# A nanobody against ferrous iron transport protein A

The target is ferrous iron transport protein A from Eubacteriales, a small protein associated with bacterial iron uptake. The binding site is a face of strands bordered by loops and helices.

Target sequence: MQTSLFSLNQLAIGQKAQIVNVEALGPLMPRMLDLGAINGTPIEALHRSPTGDPTAYFIRGTVIALRQEDAQKIVIQSFLP

Starting nanobody (VHH): QVQLQESGGGLVQAGESLRLSCAASGGTSSILLMGWFRQAPGKEREFVASIFVSGGTTYAMDFVKGRFTISRDNSKNTLYLQMNSLKPEDTAVYYCAARPDSDGGGEIKDFDYWGQGTQVTVSS

Predicted starting complex, target first:
């Protein structure tokens, strides 16, 4: 079956992954879908605020900042052969 | 209401340097992240670099890494892009952008505030 599904907050700085779904975001889900955060969409962790949160992510040509509590609700696949 | 104004663009020859500035005014105390984007004629706007306001951690895309450096002067609320070793493919309108700090973890936003842009033209 599936080898690894993770939460986005587990993605290390400098690593890339693919979005699996954003359904757990609830009222924020429509915003993420508008950004194109659908199954298969690449996402990369770019850098983190000096205080450790939030983290900046590159997705669909733009940068968003997500706190850990929101990032943990986004399911990703961080391993592709 | 954050207002952003770019300056420092111009015409230069390949290999030369420019420093772009972006003066921020208005409710600037709420800004979390600032960045530079660029748009060449006929192309989509592309992200270049970003900086977290509070601590100055930075990121630059690979296509400019080592040549462009983003920085910020907190006392002047001014964002900079130092562009060294310019190439003709760097020719574009450069936009300054800012993302507010939305306090709650329940808000997902890209950049809300944009400058009008400054033209950089690099001749070969």
């Amino acid at each position: 079956m599936q080898t690894s599904l993770f939460s986005l907050n587990q993605l290390a700085i400098g690593q890339k992954a693919q979005i699996v779904n954003v359904e757990a975001l609830g009222p924020l889900m429509p915003r993420m879908l508008d950004l194109g955060a659908i199954n298969g969409t690449p996402i990369e962790a770019l850098h983190r605020s000096p205080t450790g949160d939030p983290t900046a992510y590159f997705i669909r040509g733009t940068v968003i900042a997500l706190r850990q509590e929101d990032a943990q609700k986004i399911v990703i696949q961080s391993f592709l052969p | 209401q954050v207002q952003l104004q770019e300056s420092g663009g111009g015409l230069v020859q390949a290999g030369e340097s420019l420093r772009l500035s972006c003066a921020a005014s208005g409710g600037t105390s709420s800004i979390l992240l600032m960045g530079w984007f660029r748009q060449a004629p006929g192309k989509e706007r592309e992200f270049v670099a970003s900086i977290f306001v509070s601590g100055g951690t930075t990121y630059a895309m690979d296509f400019v890494k080592g040549r462009f450096t983003i920085s910020r002067d907190n006392s002047k609320n001014t964002l900079y892009l130092q562009m060294n070793s310019l190439k003709p493919e760097d020719t574009a309108v450069y936009y300054c952008a800012a993302r507010p700090d939305s306090d709650g973890g329940g808000e997902i936003k890209d950049f809300d505030y944009w400058g009008q842009g400054t033209q950089v033209t690099v001749s070969s």

Numbering runs sequentially along each chain, with no antibody scheme. Target residues are marked as such, and all others are the binder's. At the start, CDR2 lies along target H47 to P50, framework F47 covers target L46, F58 and V63, and CDR3 sets I108 among target L28, M32, I64 and L66. All structures and shifts in binding here come from computation, not experiment.

## CDR3 and the strand face

R99S shortens a CDR3 arginine that grazes target A65. The mutant ranks far worse and cannot be placed reliably on the target. So slight a contact does not explain the loss; the long side chain may support the loop's shape.

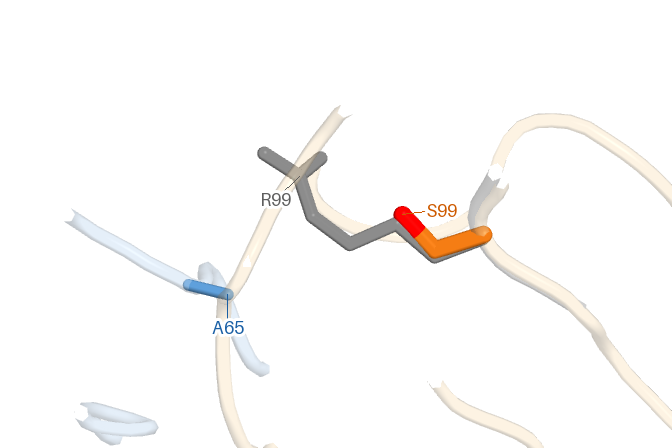
R99S beside target A65, overlaid on the earlier pose, with the old side chain gray, the new one orange and the target blue. Throughout, dashed lines are the polar contacts of just the one model drawn; the description keeps to bonds found in a majority of the models.

Y59M replaces the CDR2 tyrosine resting on target L46 and H47. Computed binding goes down. No dependable pose emerges, and a flexible chain may be a poor stand-in for the flat ring.

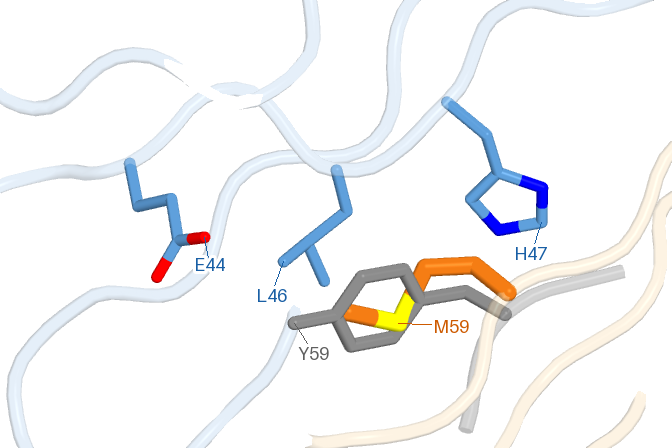
Y59M with target E44, L46 and H47.

G104D puts an acid in place of a CDR3 glycine that brushes target R67. The ranking is about the same. Despite the positive charge nearby, the aspartate finds no lasting partner, and glycine stays.

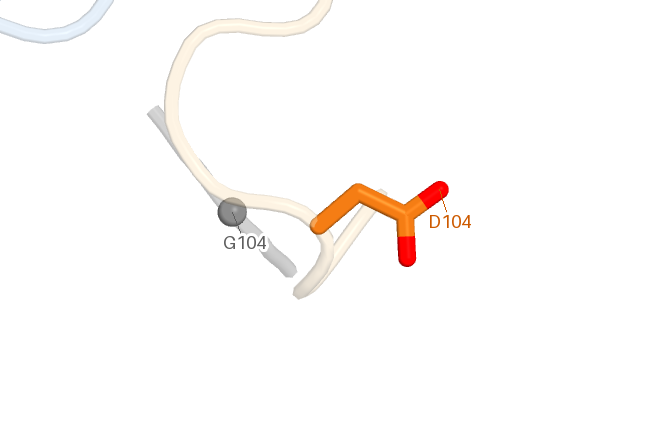
G104D, with no target residue close enough to show.

L33I+I51V alters CDR1 L33, in marginal contact with target H47 and V63, and CDR2 I51, which just reaches target H47. This is expected to be a weaker binder. I33 now skims target A56 and A65, while V51 remains by target H47. These faint contacts do not reveal which substitution is responsible.

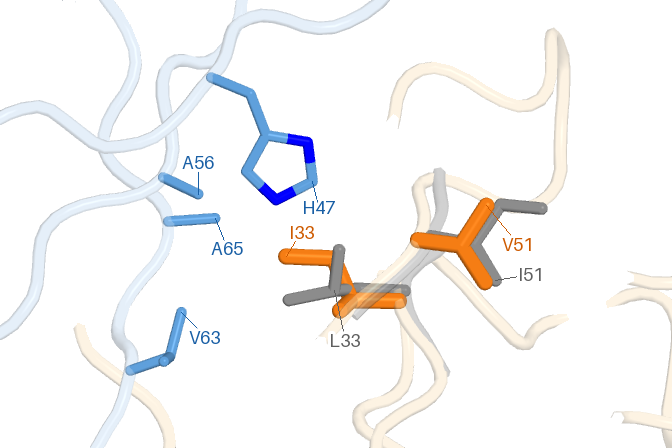
L33I+I51V with target H47, A56, V63 and A65.

R99K+G106I changes two CDR3 residues that lightly touch target A65 and L28, respectively. Computed binding holds roughly level, and neither is carried forward. K99 still grazes target A65, and I106 leans on target L28 and D70. Lysine may preserve the length or charge that serine lacks at 99, though the two substitutions could also offset each other.

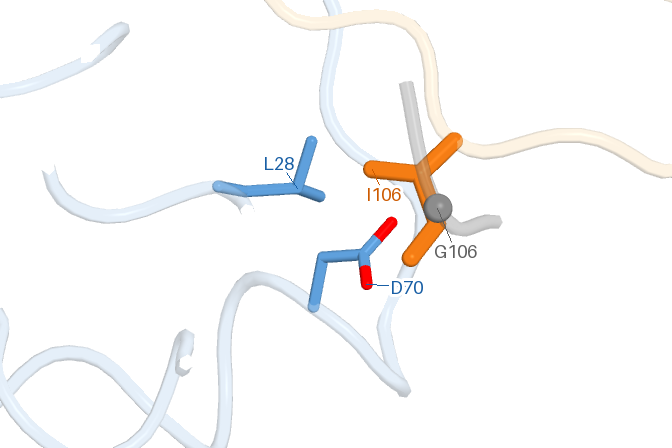
G106I with target L28 and D70.

## CDR2 around target H47

F52S+S54R replaces a phenylalanine nestled against target H47, R48, S49, P54 and A56, along with a serine at the fringe of target S49 and P50. The pair ranks far worse than the starting design, with no clear binding position. Losing the ring's broad contact is the likeliest cause, although the arginine may contribute.

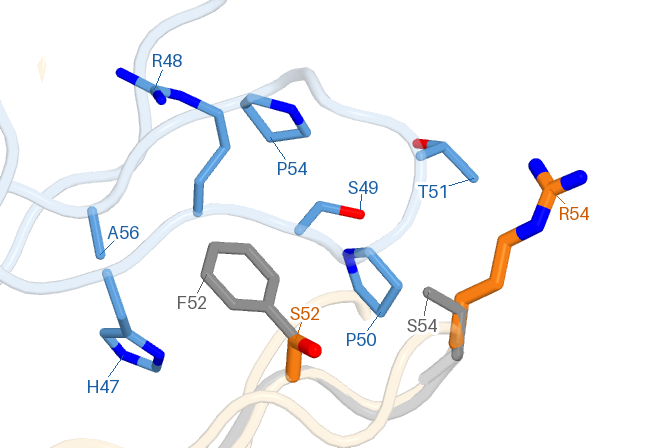
F52S+S54R overlaid on the earlier pose, with target H47 to T51, P54 and A56.

T57S removes a methyl group from a threonine that touches target P50, hydrogen-bonds to the backbone of target R48, and bonds through its own backbone to target H47. Computed binding goes up, making this the best design so far. Serine keeps those contacts and adds a side-chain hydrogen bond to target H47, perhaps because its hydroxyl turns more freely. T57S is carried forward.

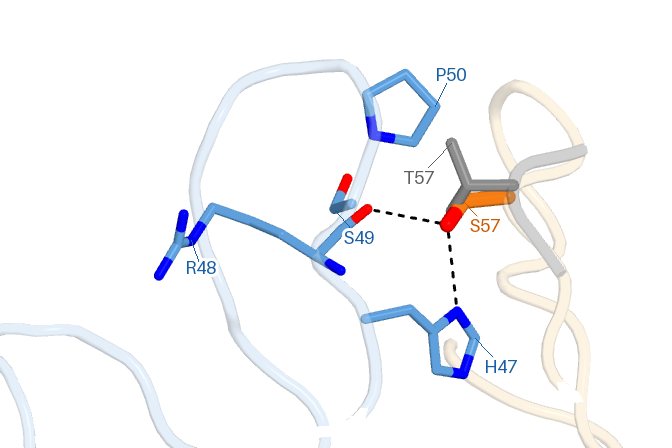
T57S with target H47, R48, S49 and P50.

Y59Q+D101N puts amides in place of the tyrosine on target L46 and H47 and a CDR3 aspartate salt-bridged to target R67. The result is expected to be a much weaker binder than the T57S design. Its pose is uncertain, and because ring and charge go together, their effects cannot be separated.

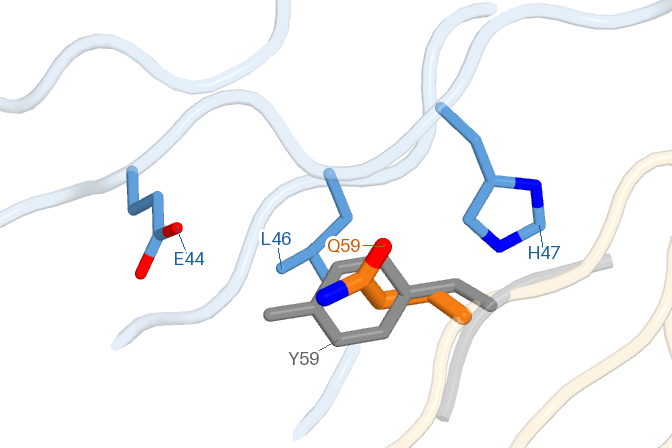
Y59Q with target E44, L46 and H47.

S50H enlarges a CDR2 serine that hydrogen-bonds to target H47. Computed binding falls sharply, and no convincing complex forms. There is probably room for a hydroxyl here but not for an imidazole ring.

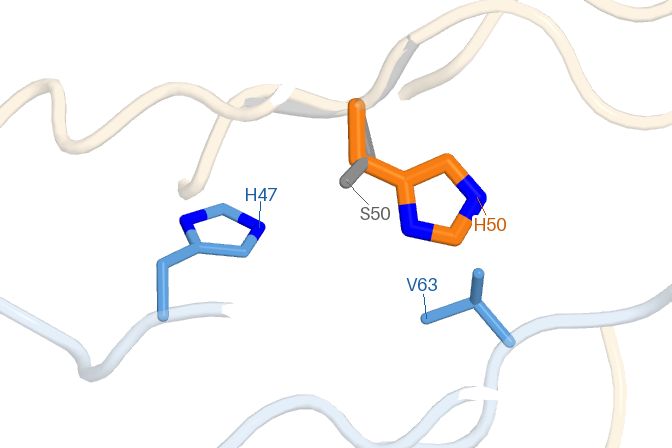
S50H overlaid on the earlier pose, with target H47 and V63.

T58V+Y59N changes a threonine that skims target H47 and the tyrosine lying on target L46 and H47. It ranks worse. V58 remains peripheral, while N59 meets the same target residues and gains a hydrogen bond to the backbone of target L46. That bond may not repay the lost aromatic surface, though valine could share the blame.

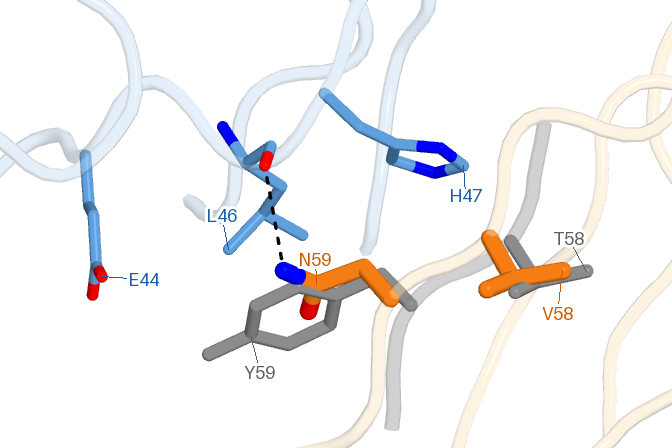
T58V+Y59N with target E44, L46 and H47.

## CDR3 beside the helices

G106S gives a small polar side chain to a glycine in loose contact with target L28 and D70. The mutant is expected to be a stronger binder, and G106S joins T57S in the best design so far. Serine settles against target D70 and hydrogen-bonds to it and to the backbone of target R67. A hydroxyl seems to suit this polar spot, supplying bonds that the earlier isoleucine side chain cannot.

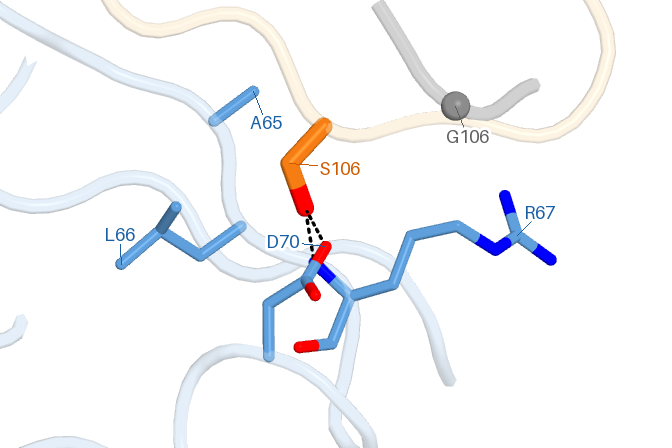
G106S with target A65, L66, R67 and D70, the old binder overlaid on the new pose.

D110I swaps an aspartate, here hydrogen-bonded to target T62, for a branched hydrophobic residue. Computed binding drops. Isoleucine reaches target L35 instead, which apparently does not make up for the polar interaction.

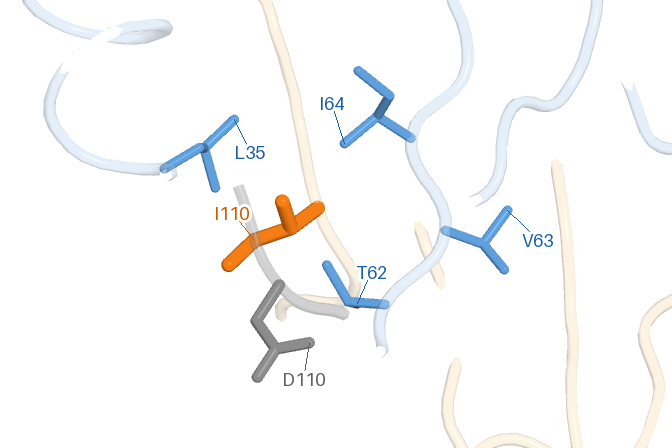
D110I with target L35, T62, V63 and I64.

## The CDR2 rings and the target P50 loop

Y59W enlarges the ring on target L46 and H47, where tyrosine now also hydrogen-bonds to target E44. The ranking hardly moves, so tyrosine stays. Tryptophan loses that bond but keeps the packing and extends to target G14. Set beside methionine, this suggests that aromatic surface matters more than the hydroxyl.

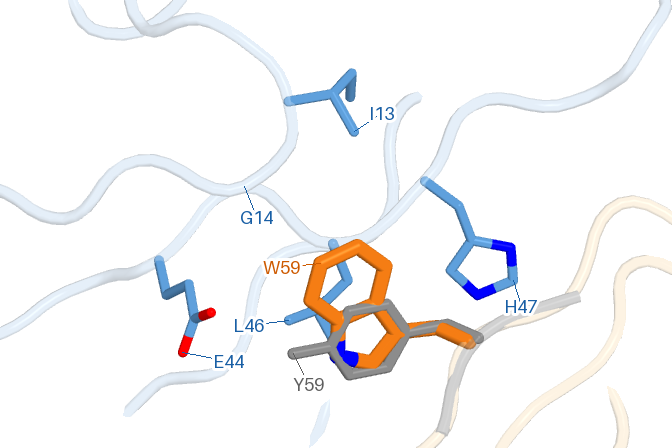
Y59W with target I13, G14, E44, L46 and H47.

F52Y+Y59F adds a hydroxyl to the ring seated among target H47 to S49, P54 and A56, and removes the one bonded to target E44. A much weaker binder is predicted. Y52 hydrogen-bonds to the backbone of target P54 and A56, and its packing shifts from target P54 to P50. F59 stays on target L46 and H47 but loses the bond. This pair alone cannot show which change is costly.

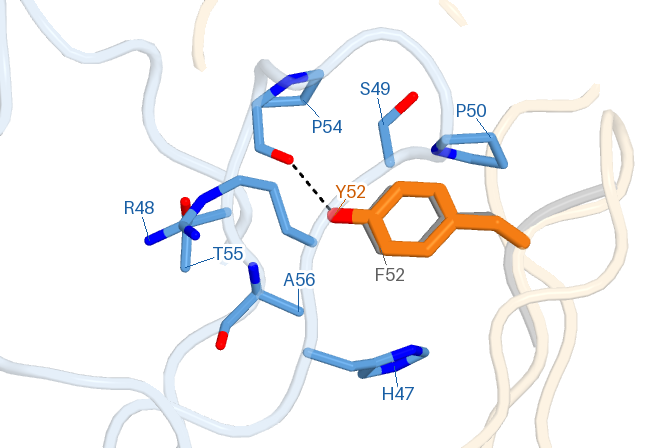
F52Y with target H47 to P50 and P54 to A56.

G55Y places a large ring on a CDR2 glycine that just reaches target P50. The mutant ranks worse. Tyrosine lies against target P50 and T51, so lost contact is not the explanation; the loop may need glycine's backbone freedom.

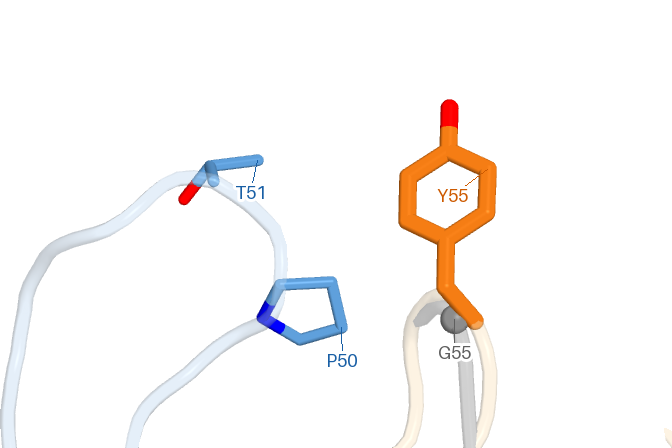
G55Y with target P50 and T51.

## Around target P54, A65 and R67

S54D+K109M changes a CDR2 serine at the edge of target P50 and a CDR3 lysine that only brushes target R31 and V63. Computed binding rises, and both enter the best design so far. D54 stays on the margin, by target P50 and T51. M109 fits against target P54, A65 and R67 and makes a backbone-to-backbone hydrogen bond with target A65. Target R67 also regains its salt bridge with D101 and picks up hydrogen bonds from S102 and the G105 backbone. Methionine plausibly seats CDR3 more closely, but neither substitution is tested alone.

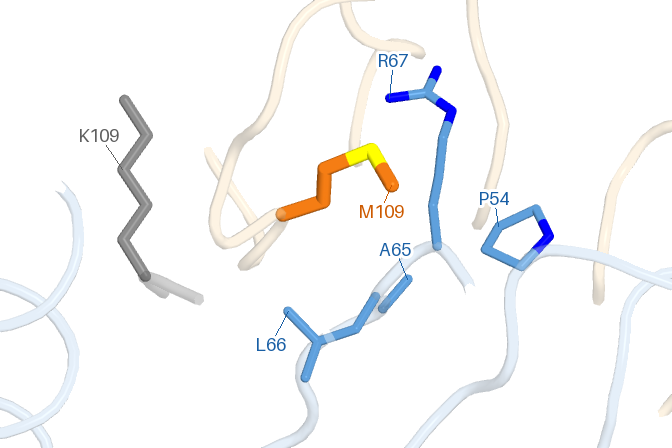
K109M with target P54, A65, L66 and R67, the old binder overlaid on the new pose.

F52Y, now by itself, modifies the ring contacting target H47 to S49 and P54 to A56. It ranks far worse. Tyrosine again bonds to the backbone of target P54 and A56, and R99 gains contact with target A65. However, M109 loses its packing on target P54 and its backbone bond to target A65, and S102 lets go of target R67. The hydroxyl seems to disturb a close fit, which could also account for the F52Y+Y59F result.

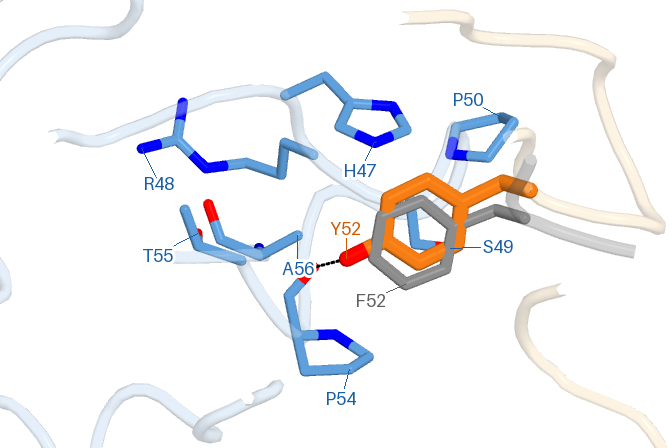
F52Y with target H47, R48, S49, P50, P54, T55 and A56.

L32F enlarges the CDR1 leucine that rests on target P54. Computed binding goes down steeply. Phenylalanine keeps that contact and reaches target A65, while the bond from S102 to target R67 disappears. The ring may crowd a patch that M109 already fills.

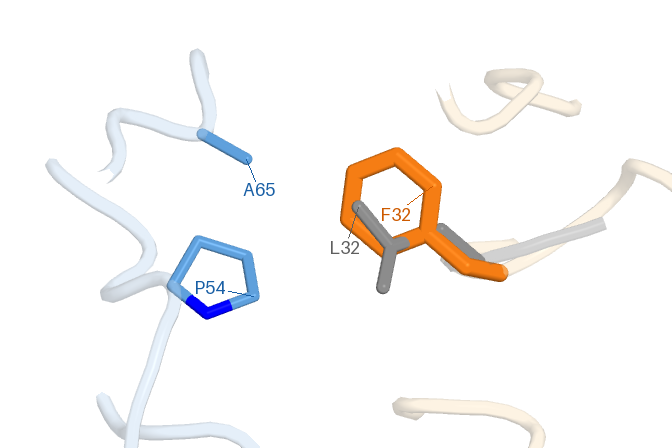
L32F with target P54 and A65.

D101E lengthens the acid paired with target R67. The mutant is expected to bind about as well, and aspartate is retained. Glutamate holds no consistent target contact, while M109 gains one with target L66. The salt bridge may be dispensable, or the added packing may compensate.

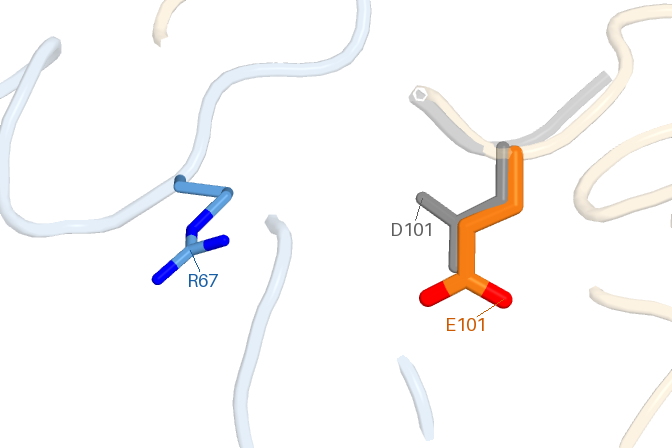
D101E with target R67.

## The whole interface

The best design overall carries S54D+T57S+G106S+K109M. It ranks far better than the start, and its interface is predicted with confidence.

Final sequence: QVQLQESGGGLVQAGESLRLSCAASGGTSSILLMGWFRQAPGKEREFVASIFVDGGSTYAMDFVKGRFTISRDNSKNTLYLQMNSLKPEDTAVYYCAARPDSDGGSEIMDFDYWGQGTQVTVSS

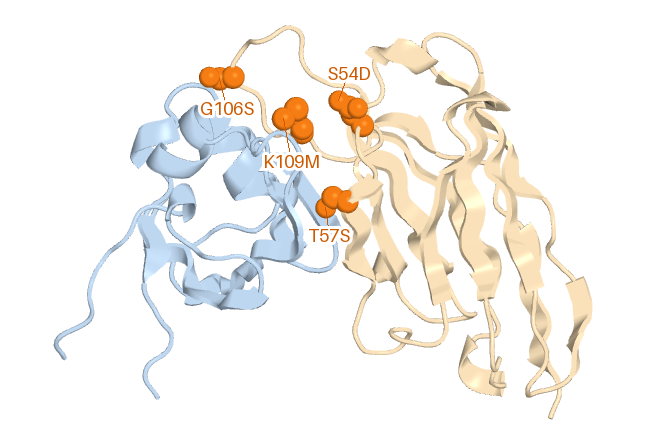
The final complex, with the target pale blue, the binder pale orange and the side chains that differ from the start as orange spheres.

In CDR2, the predictions favor serines at 50 and 57 to hydrogen-bond with target H47, phenylalanine at 52, glycine at 55, and tyrosine or tryptophan at 59. In CDR3, they favor a long basic residue at 99, serine at 106 beside target D70, methionine at 109 (tested only with S54D), and aspartate at 110, which ends up salt-bridged to target R31. F47, M61, I108 and F111 cover hydrophobic parts of the strands and helices, though no mutant tests them.

The predictions disfavor added bulk at 32, 50 and 55, tyrosine at 52, a non-aromatic residue at 59, serine at 99 and isoleucine at 110. New contacts alone are not enough: small hydroxyls beside polar partners improve computed binding, whereas larger groups around target P50 and P54 can add contacts and still rank worse.